Researcher: The target is an AAA ATPase from the Pseudomonas syringae group, possibly a single domain of it: MDYRRIRGMDSGQRLAFEELVCQLARREPPAADAEFKRIEGAGGDGGIEAYWLLSDGSEIGYQAKYYLKAGDIDWANIDDSVKRALQSHPSLTKYVVALACDLTDRSGKQGGGRRGWEHWEAHKEKWTSYVPSDQTVEFVPWTASDLTH

The starting antibody Fv, numbered sequentially along each chain, is: VH: EVQLQESGPSLVKPSQTLSLTCSVTGDSVTRRQWSWIRKFPGNKLEYMGYIDQYGYTFYHPSLKSRISITRDTSKNQYYLQLNSVTTEDTATYYCARFPYDYWGQGTSVTVSS VL: DIVLTQSPATLSVTPGDSVSLSCRASQSIEDLLHWYQQKSHESPRLLIKYADELESGIPSRFSGSGSGTDFTLSINSVETEDFGMYFCQQVFSSPKTFGGGTKLEIK

A model of the two together, with the target as the first chain:
């Protein structure tokens, strides 16, 4: 499904993107016995829309961030979501941030392009510093190209 | 308690390779990121690069052609190799753990003929 | 490369004074800036991460502020153990660069 064909008002497009991300996540179980969990309500719990629960108790969480231009990404907003996710889901081992743009996209307020991946790497390092010393979390971007795949 | 200790030669001749070892106790080099940082005469600090928990490396672009950071998980050590040194590489070299909360004591290296 | 300019180069104070150290970036680095203290013959010590997050074990008289290009490290009521060098470091883009340092010395 091409997320760019999602119709509606601006708030409706944001919710439709969240639904698309959750449905794509559900289609890729990490293990045969893993359980998919959807967090009810718009925006989930503020850190995760949905997660896979593995048999060892670990979790893979998914967060949708509806940004159409890489230069318009509000990285502080994503930082806050990561903090909430780590606090609410101490069993996370992987956290997926889905974006409605590619990080190489040159459009937007901050000049976009090559800078998108630099922002991602710098913020991933910051997010890693929030992870407790006895835990490891992989941070993975799902970009527009990944989502249309 | 986490401890880092640098070791290696204090004097290296120009054009040779500088090789330093960081010995780690209280943590594993297979966890976190492990960095090399140097301080030049005149109190200028330079971030050189790191090796992460997966073995992937990052290098300062100006050093990329001559730097190598590696590890030996059985010895719980990681290493700096800097090829083709010049007198401009004279510095105190530190190993450090991300998020830079633990540092080695530093080792002074002079590049001189 | 992102240049960090620290000012003043040297700051002479009496114990008990409150001081502010400046770090200015050549371009926006958001809040991705760390502060370190380095005393003579010691390794750097992380004080503040990400502009305003006090590192565990660091006294509360240290605080950080700023975002974008202008950053400040504040020491409320300097103690004799605080004299030494202070460095800022940006972690926004490669290469991760340091400022030239501010020396805090006894007046």
């Amino acid at each position: 499904m091409d997320y760019r064909r999602i119709r509606g008002m601006d708030s409706g497009q944001r919710l439709a993107f969240e639904e698309l991300v959750c449905q794509l996540a559900r289609r890729e179980p990490p293990a045969a016995d893993a359980e998919f969990k959807r967090i009810e309500g718009a925006g989930g719990d503020g850190g995760i829309e949905a997660y896979w629960l593995l048999s060892d108790g670990s979790e893979i969480g998914y967060q949708a961030k509806y940004y159409l231009k890489a230069g318009d990404i509000d990285w502080a907003n994503i930082d806050d979501s990561v903090k909430r996710a780590l606090q609410s889901h101490p069993s996370l081992t992987k956290y997926v941030v889905a974006l409605a743009c590619d990080l190489t996209d040159r459009s937007g307020k901050q000049g976009g392009g090559r800078r998108g991946w630099e922002h991602w790497e710098a913020h991933k390092e910051k997010w890693t510093s929030y992870v407790p010393s006895d835990q490891t979390v992989e941070f993975v971007p799902w970009t527009a190209s990944d989502l249309t795949h | 308690e986490v401890q880092l200790q640098e070791s290696g030669p204090s004097l290296v001749k120009p054009s040779q390779t500088l090789s330093l070892t960081c010995s780690v106790t209280g943590d594993s080099v297979t966890r976190r990121q492990w960095s090399w940082i140097r301080k030049f005469p005149g109190n200028k600090l330079e971030y050189m690069g790191y090796i992460d928990q997966y073995g992937y490396t990052f290098y300062h672009p100006s050093l990329k052609s001559r730097i190598s950071i590696t590890r030996d998980t059985s010895k719980n050590q990681y290493y700096l190799q800097l090829n083709s040194v010049t007198t401009e590489d004279t510095a105190t070299y530190y190993c450090a753990r991300f998020p830079y909360d633990y540092w080695g004591q530093g080792t002074s290296v002079t590049v001189s003929s | 490369d992102i240049v960090l300019t620290q000012s003043p180069a040297t700051l002479s104070v009496t114990p008990g004074d409150s001081v502010s150290l400046s770090c200015r970036a050549s371009q926006s680095i958001e809040d991705l800036l760390h502060w370190y203290q380095q005393k003579s013959h010691e390794s750097p010590r992380l004080l503040i991460k990400y502009a305003d997050e006090l590192e565990s074990g660091i006294p509360s008289r240290f605080s950080g502020s700023g975002s974008g290009t202008d950053f400040t490290l504040s020491i409320n009521s300097v103690e004799t153990e605080d004299f030494g060098m202070y460095f800022c470091q940006q972690v926004f883009s490669s290469p991760k660069t340091f400022g030239g340092g501010t020396k805090l010395e006894i007046k």

Modeller: Every structure and outcome here comes from prediction, with no binding measured.

Researcher: Is predicted binding increased, decreased or unchanged by H:Phe58Tyr/L:Val91Leu?

Modeller: Increased. H:58, in CDR-H2, makes no stable contact with either side chain. In CDR-L3, L:Val91 grazes target Ala122, and the longer leucine also brushes Glu125. Elsewhere, L:Tyr50 gains a hydrogen bond to target Ser129. The light chain may sit a little more snugly against this helix, though neither mutation can be credited alone. This variant becomes the reference.

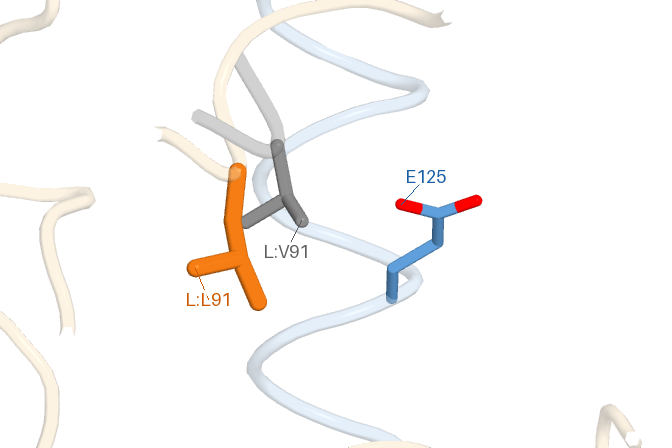
L:Val91Leu near target Glu125, with the old side chain gray, the new one orange and target residues blue. Only one of the repeated predictions is pictured each time, with dashes for its possible hydrogen bonds; some don't hold up in repeat predictions, and the text doesn't count them.

Researcher: If the reference acquires L:Tyr50Phe, which way would binding move?

Modeller: Probably nowhere; the prediction stays about flat. This CDR-L2 tyrosine rests against target Lys126 and Tyr130 and hydrogen-bonds to Ser129. Phenylalanine keeps the packing but lacks the hydroxyl and loses the bond, so the ring seems to matter more. The reference keeps tyrosine.

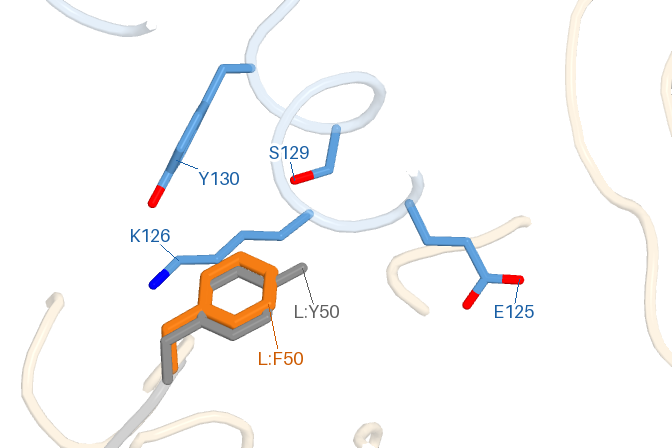
L:Tyr50Phe with target Glu125, Lys126, Ser129 and Tyr130.

Researcher: Does modelled binding survive H:Phe98Lys/L:Phe92Gln intact?

Modeller: No, it weakens. In CDR-H3, H:Phe98 lies against target Glu125 and Ser129; lysine forms a salt bridge with Glu125 but leaves Ser129. In CDR-L3, L:92 trades packing against target His119 for a hydrogen bond to it. L:Ser93 gains a hydrogen bond to Glu118, while L:Tyr50 loses its bond to Ser129 and L:Lys96 its salt bridge to Glu125. The new lysine may merely displace the old one, with the added polar bonds failing to repay the lost aromatic packing. Both mutations are dropped.

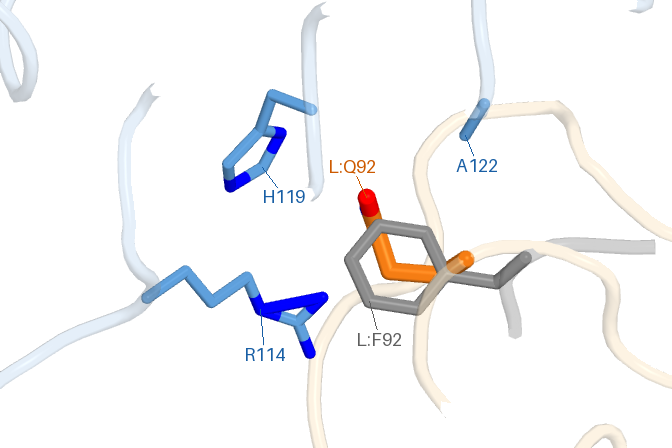
L:Phe92Gln with target Arg114, His119 and Ala122.

Researcher: Is H:Tyr100His/L:Pro95Ser predicted to improve binding?

Modeller: No, it's roughly neutral. The positions lie in CDR-H3 and CDR-L3, but neither holds a contact with the target before or after, which probably explains the tolerance. H:Arg31 picks up a hydrogen bond to target Thr136 without evident benefit. The reference stands.

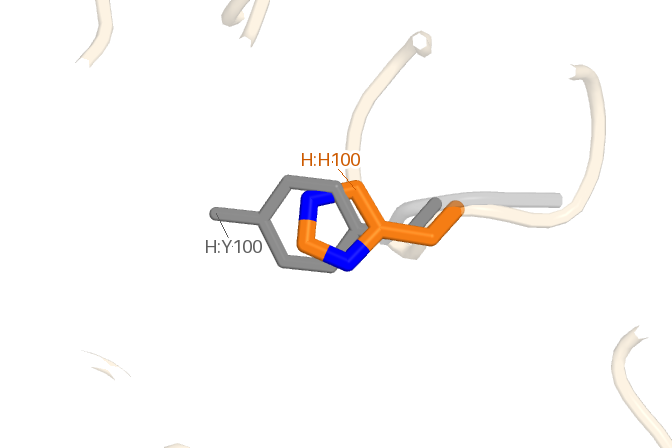
H:Tyr100His, with no target residue near enough to be drawn.

Researcher: Summarise the expected binding consequence of L:Lys96Thr.

Modeller: Greatly reduced binding, with no reliable pose predicted. L:Lys96 reaches from CDR-L3 to form a salt bridge with target Glu125, and threonine is short and uncharged. As this is the only mutation, the lysine looks essential to the reference, most likely through that charge pair. It stays.

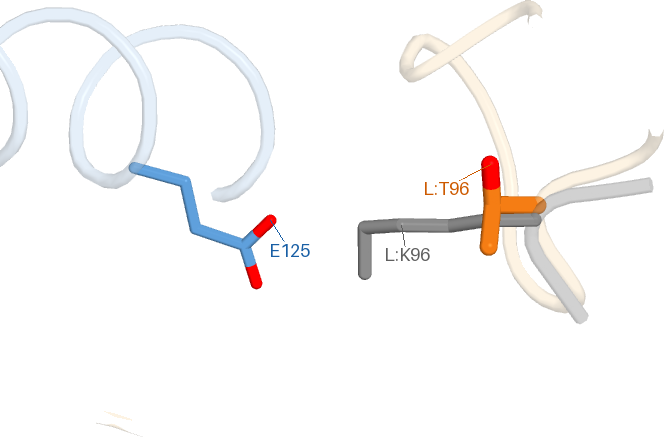
L:Lys96Thr with target Glu125.

Researcher: What's the predicted effect of L:Glu53Tyr on binding?

Modeller: Negative, and strongly so. L:Glu53, in CDR-L2, pairs with target Lys83 and hydrogen-bonds to Tyr130, linking two helical stretches. Tyrosine removes the negative charge and adds bulk, and the complex can no longer be modelled with confidence. I infer that this spot favors a carboxylate. The glutamate is retained.

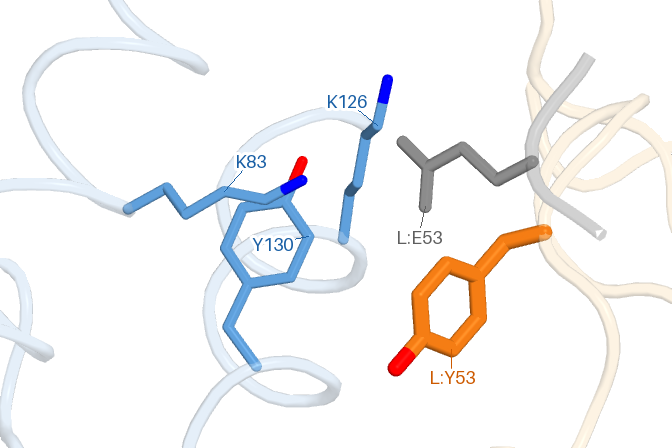
L:Glu53Tyr with target Lys83, Lys126 and Tyr130.

Researcher: How would you classify predicted binding with H:Phe98Tyr/L:Phe92Pro?

Modeller: Sharply decreased, with no trustworthy pose. Tyrosine adds a hydroxyl to the ring lying against target Glu125 and Ser129, where there may be little room. Proline removes the ring that covers target His119 and constrains the CDR-L3 backbone. Either could be responsible, and neither is kept.

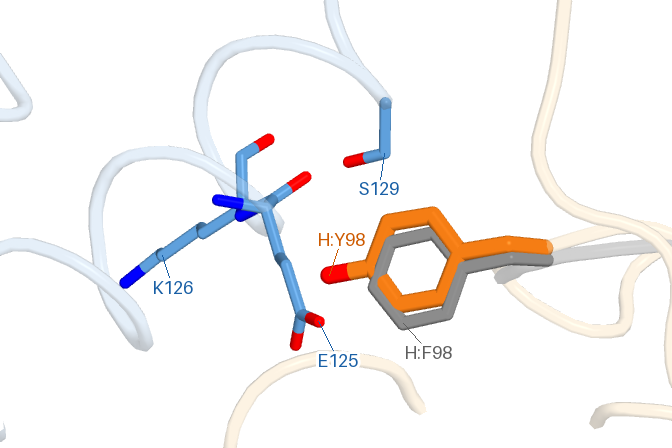
H:Phe98Tyr laid onto the reference pose, with target Glu125, Lys126 and Ser129.

Researcher: Suppose the reference takes on L:Glu30Phe/L:Tyr50His. Where would binding go?

Modeller: Most likely it stays about level, although the predicted pose changes. L:Glu30, in CDR-L1, hydrogen-bonds to target His119 and His123 and packs against His119; phenylalanine instead lies against Glu118 and Ala122. L:50 leaves Lys126, Ser129 and Tyr130, and as histidine meets target Gly71. A different arrangement appears to compensate, so this doesn't show that the old contacts are dispensable in the original pose. The reference is unchanged.

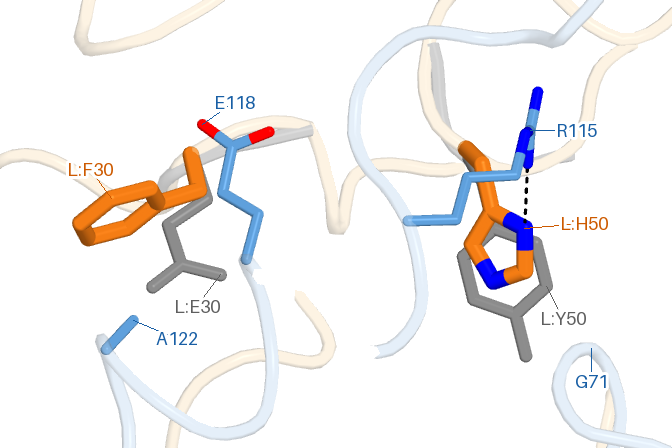
L:Glu30Phe/L:Tyr50His, with the old binder laid onto the new pose, near target Gly71, Arg115, Glu118 and Ala122.

Researcher: Does binding come through L:Leu32Trp/L:Phe92Gly intact in the prediction?

Modeller: No, it weakens greatly, and no convincing pose emerges. L:Leu32, in CDR-L1, lightly touches target Ala122, His123 and Lys126, and tryptophan may be too large for that space. Glycine strips away the side chain resting on target His119 and makes the loop more flexible. Crowding and lost packing are both plausible, and the pair is discarded.

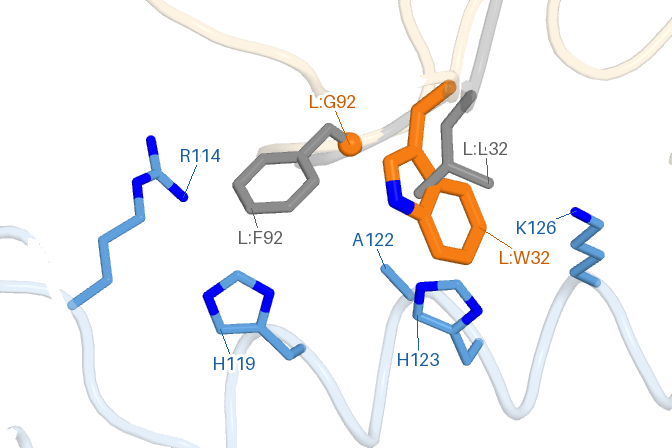
L:Leu32Trp/L:Phe92Gly laid onto the reference pose, with target Arg114, His119, Ala122, His123 and Lys126.

Researcher: Does L:Asp31Tyr/L:Leu91Phe improve modelled binding?

Modeller: No, it makes it much worse, leaving the pose uncertain. L:Asp31, in CDR-L1, forms a salt bridge with target Lys126 but also sits near the like-charged Asp79. Tyrosine would remove the attraction along with any repulsion. Phenylalanine at L:91 adds a rigid ring where leucine just brushes target Ala122 and Glu125. Lost charge pairing or excess bulk could explain it. Neither mutation goes forward.

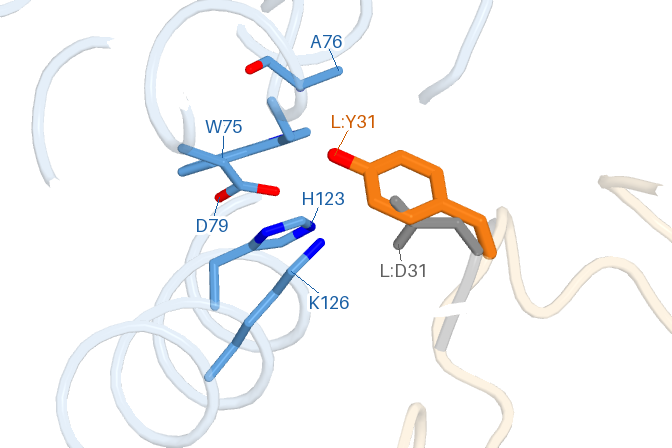
L:Asp31Tyr laid onto the reference pose, with target Trp75, Ala76, Asp79, His123 and Lys126.

Researcher: Sum up the predicted consequence of H:Phe98Gln/L:Leu91Ile.

Modeller: Much reduced binding, without a dependable pose. Glutamine replaces the flat face against target Glu125 and Ser129 with a flexible polar chain. Isoleucine moves a branch closer to the backbone at L:91, beside target Ala122 and Glu125. I suspect the lost ring, since the similarly branched valine is accommodated in the starting design, but the effects aren't separated. The reference stays.

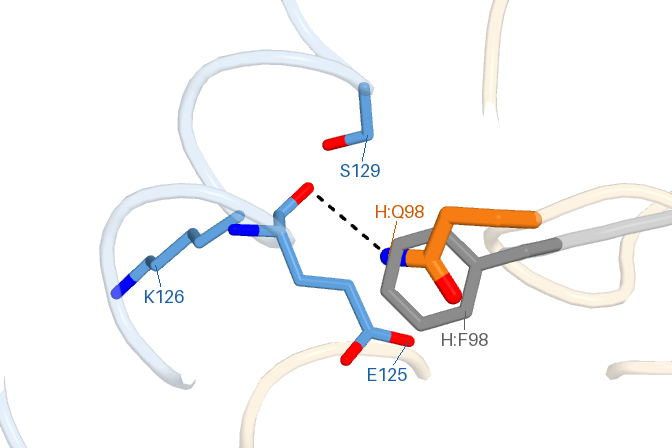
H:Phe98Gln with target Glu125, Lys126 and Ser129.

Researcher: What's the expected effect of H:Gln33Lys/L:Glu55Met on binding?

Modeller: Positive. H:Gln33, in CDR-H1, only skims target Glu125, whereas lysine forms a salt bridge with it. Unlike in the H:Lys98 variant, L:Lys96 keeps its own bridge and the phenylalanines remain. L:55, in CDR-L2, has no stable contact either way. Nearby, L:Lys49 gains hydrogen bonds to target Ser129, including its backbone, and packs against Tyr130, while L:Tyr50 loses its Ser129 bond. The added salt bridge is an appealing explanation, but removing the charge at L:55 may also contribute. Both mutations enter the reference.

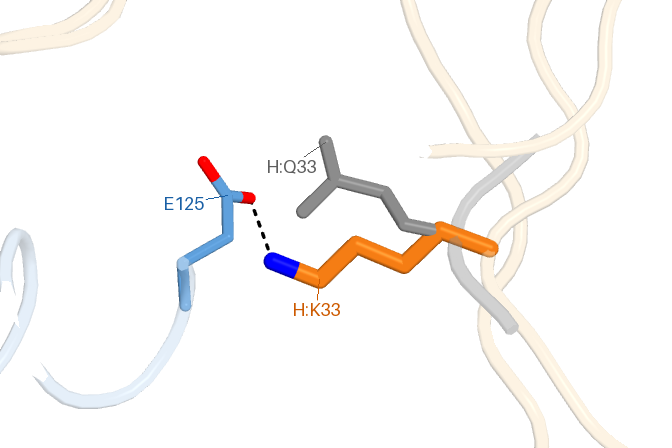
H:Gln33Lys with target Glu125.

Researcher: Is predicted binding higher, lower or unchanged with H:Phe98Leu/L:Asp31Asn?

Modeller: Far lower, and the binder can't be placed reliably. Leucine stays hydrophobic but lacks the flat ring against target Glu125 and Ser129. Asparagine keeps roughly the shape of aspartate but can't form its salt bridge with target Lys126. Any relief near Asp79 seems insufficient, though we can't tell which mutation costs more. Both are set aside.

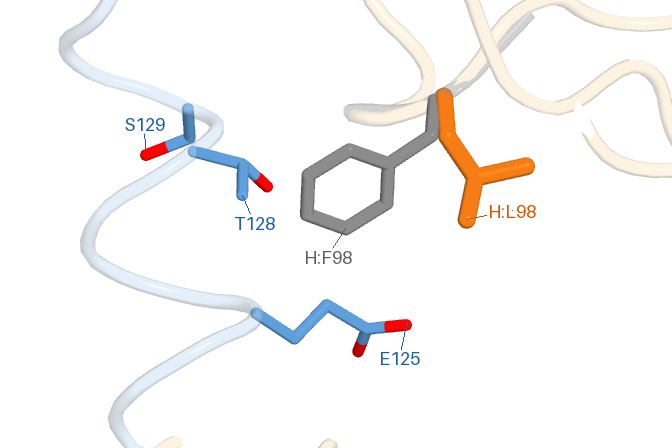
H:Phe98Leu laid onto the reference pose, with target Glu125, Thr128 and Ser129.

Researcher: If the reference acquires H:Phe98Tyr/L:Glu30Lys, which direction would binding move?

Modeller: Steeply downward, most likely; no credible pose is predicted. Tyrosine again adds a hydroxyl near target Glu125 and Ser129. Lysine reverses the charge at L:30, whose carboxylate hydrogen-bonds to target His119 and His123, and may suit those histidines poorly. Both variants containing H:Tyr98 fare badly, which casts suspicion on it, but each carries another disruptive mutation. The reference holds.

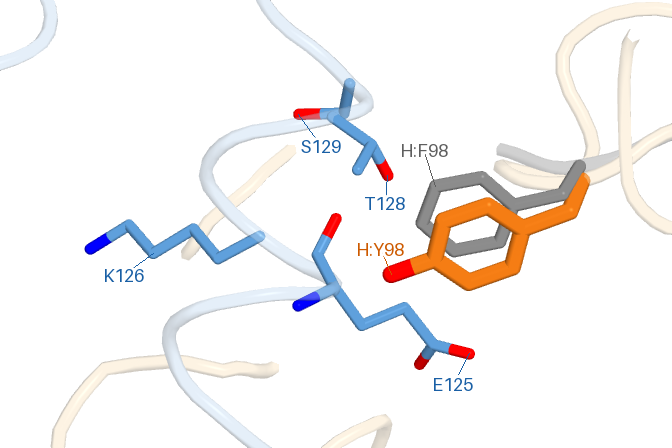
H:Phe98Tyr laid onto the reference pose, with target Glu125, Lys126, Thr128 and Ser129.

Researcher: Does predicted binding survive L:Glu30Asp intact?

Modeller: Yes, and it improves. Aspartate keeps the hydrogen bonds to target His119 and His123 and adds packing against His123. L:Leu32 now packs against Ala122 and His123, and L:Tyr50 regains its bond to Ser129, while L:Lys49 gives up its contacts with Ser129 and Tyr130. The same carboxylate on a shorter side chain plausibly lets CDR-L1 settle closer to the helix. This single mutation earns the credit and joins the reference.

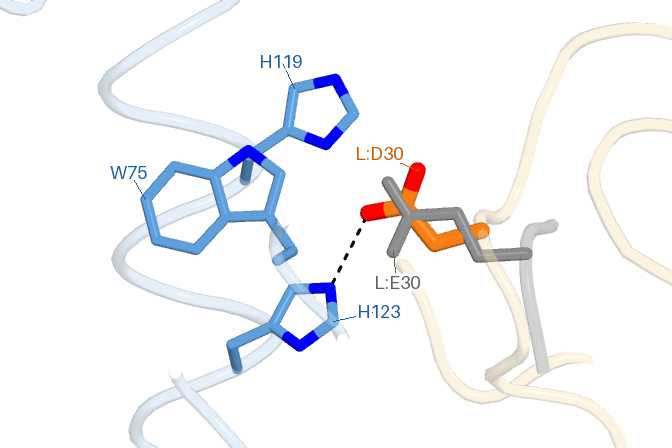
L:Glu30Asp with target Trp75, His119 and His123.

Researcher: Which design is best overall?

Modeller: This latest one, carrying H:Gln33Lys/H:Phe58Tyr/L:Glu30Asp/L:Glu55Met/L:Val91Leu. It is predicted to bind far better than the starting design, with a confidently modelled interface.

Its sequence is: VH: EVQLQESGPSLVKPSQTLSLTCSVTGDSVTRRKWSWIRKFPGNKLEYMGYIDQYGYTYYHPSLKSRISITRDTSKNQYYLQLNSVTTEDTATYYCARFPYDYWGQGTSVTVSS VL: DIVLTQSPATLSVTPGDSVSLSCRASQSIDDLLHWYQQKSHESPRLLIKYADELMSGIPSRFSGSGSGTDFTLSINSVETEDFGMYFCQQLFSSPKTFGGGTKLEIK

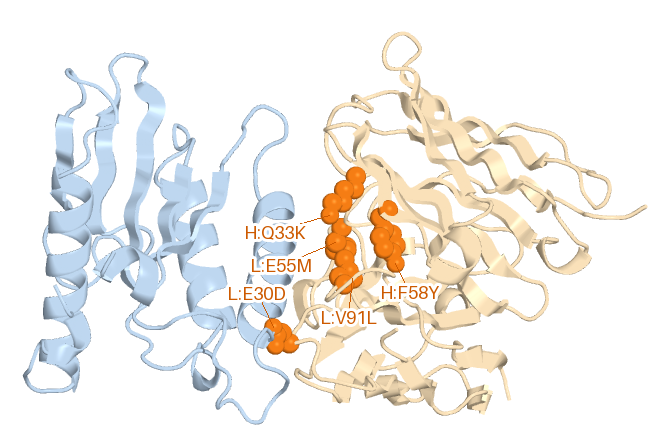
The whole final complex, with the target pale blue, the binder pale orange and side chains that differ from the start as orange spheres.

Researcher: What does this target want from a binder?

Modeller: The predictions favor matched charges and aromatic packing along the target's helical surface from Glu118 to Tyr130. Target Glu125 takes lysines at L:96 and H:33. Acidic residues suit the other charged and polar sites: L:Glu53 for Lys83 and Tyr130, L:Asp31 for Lys126, and L:30 for His119 and His123, where aspartate does better than glutamate. Single mutations support the choices at L:96, L:53 and L:30 most directly.

For packing, they favor H:Phe98 against Glu125 and Ser129, L:Phe92 against Glu118, His119 and Ala122, and tyrosine or phenylalanine at L:50 against Lys126 and Tyr130. Leucines fit at L:32 and L:91. At the edges, H:Arg31 hydrogen-bonds to the backbone of target Ser133, and the backbone of L:Ser28 to target Arg115.

They argue against giving up the salt bridges at L:96 and L:53. More tentatively, because these mutations come only in pairs, they disfavor replacing H:Phe98 or L:Phe92, neutralising L:Asp31, placing a positive charge at L:30, or putting large rings at L:32 and L:91. New polar contacts look most promising when the existing charge pairs and packing stay in place.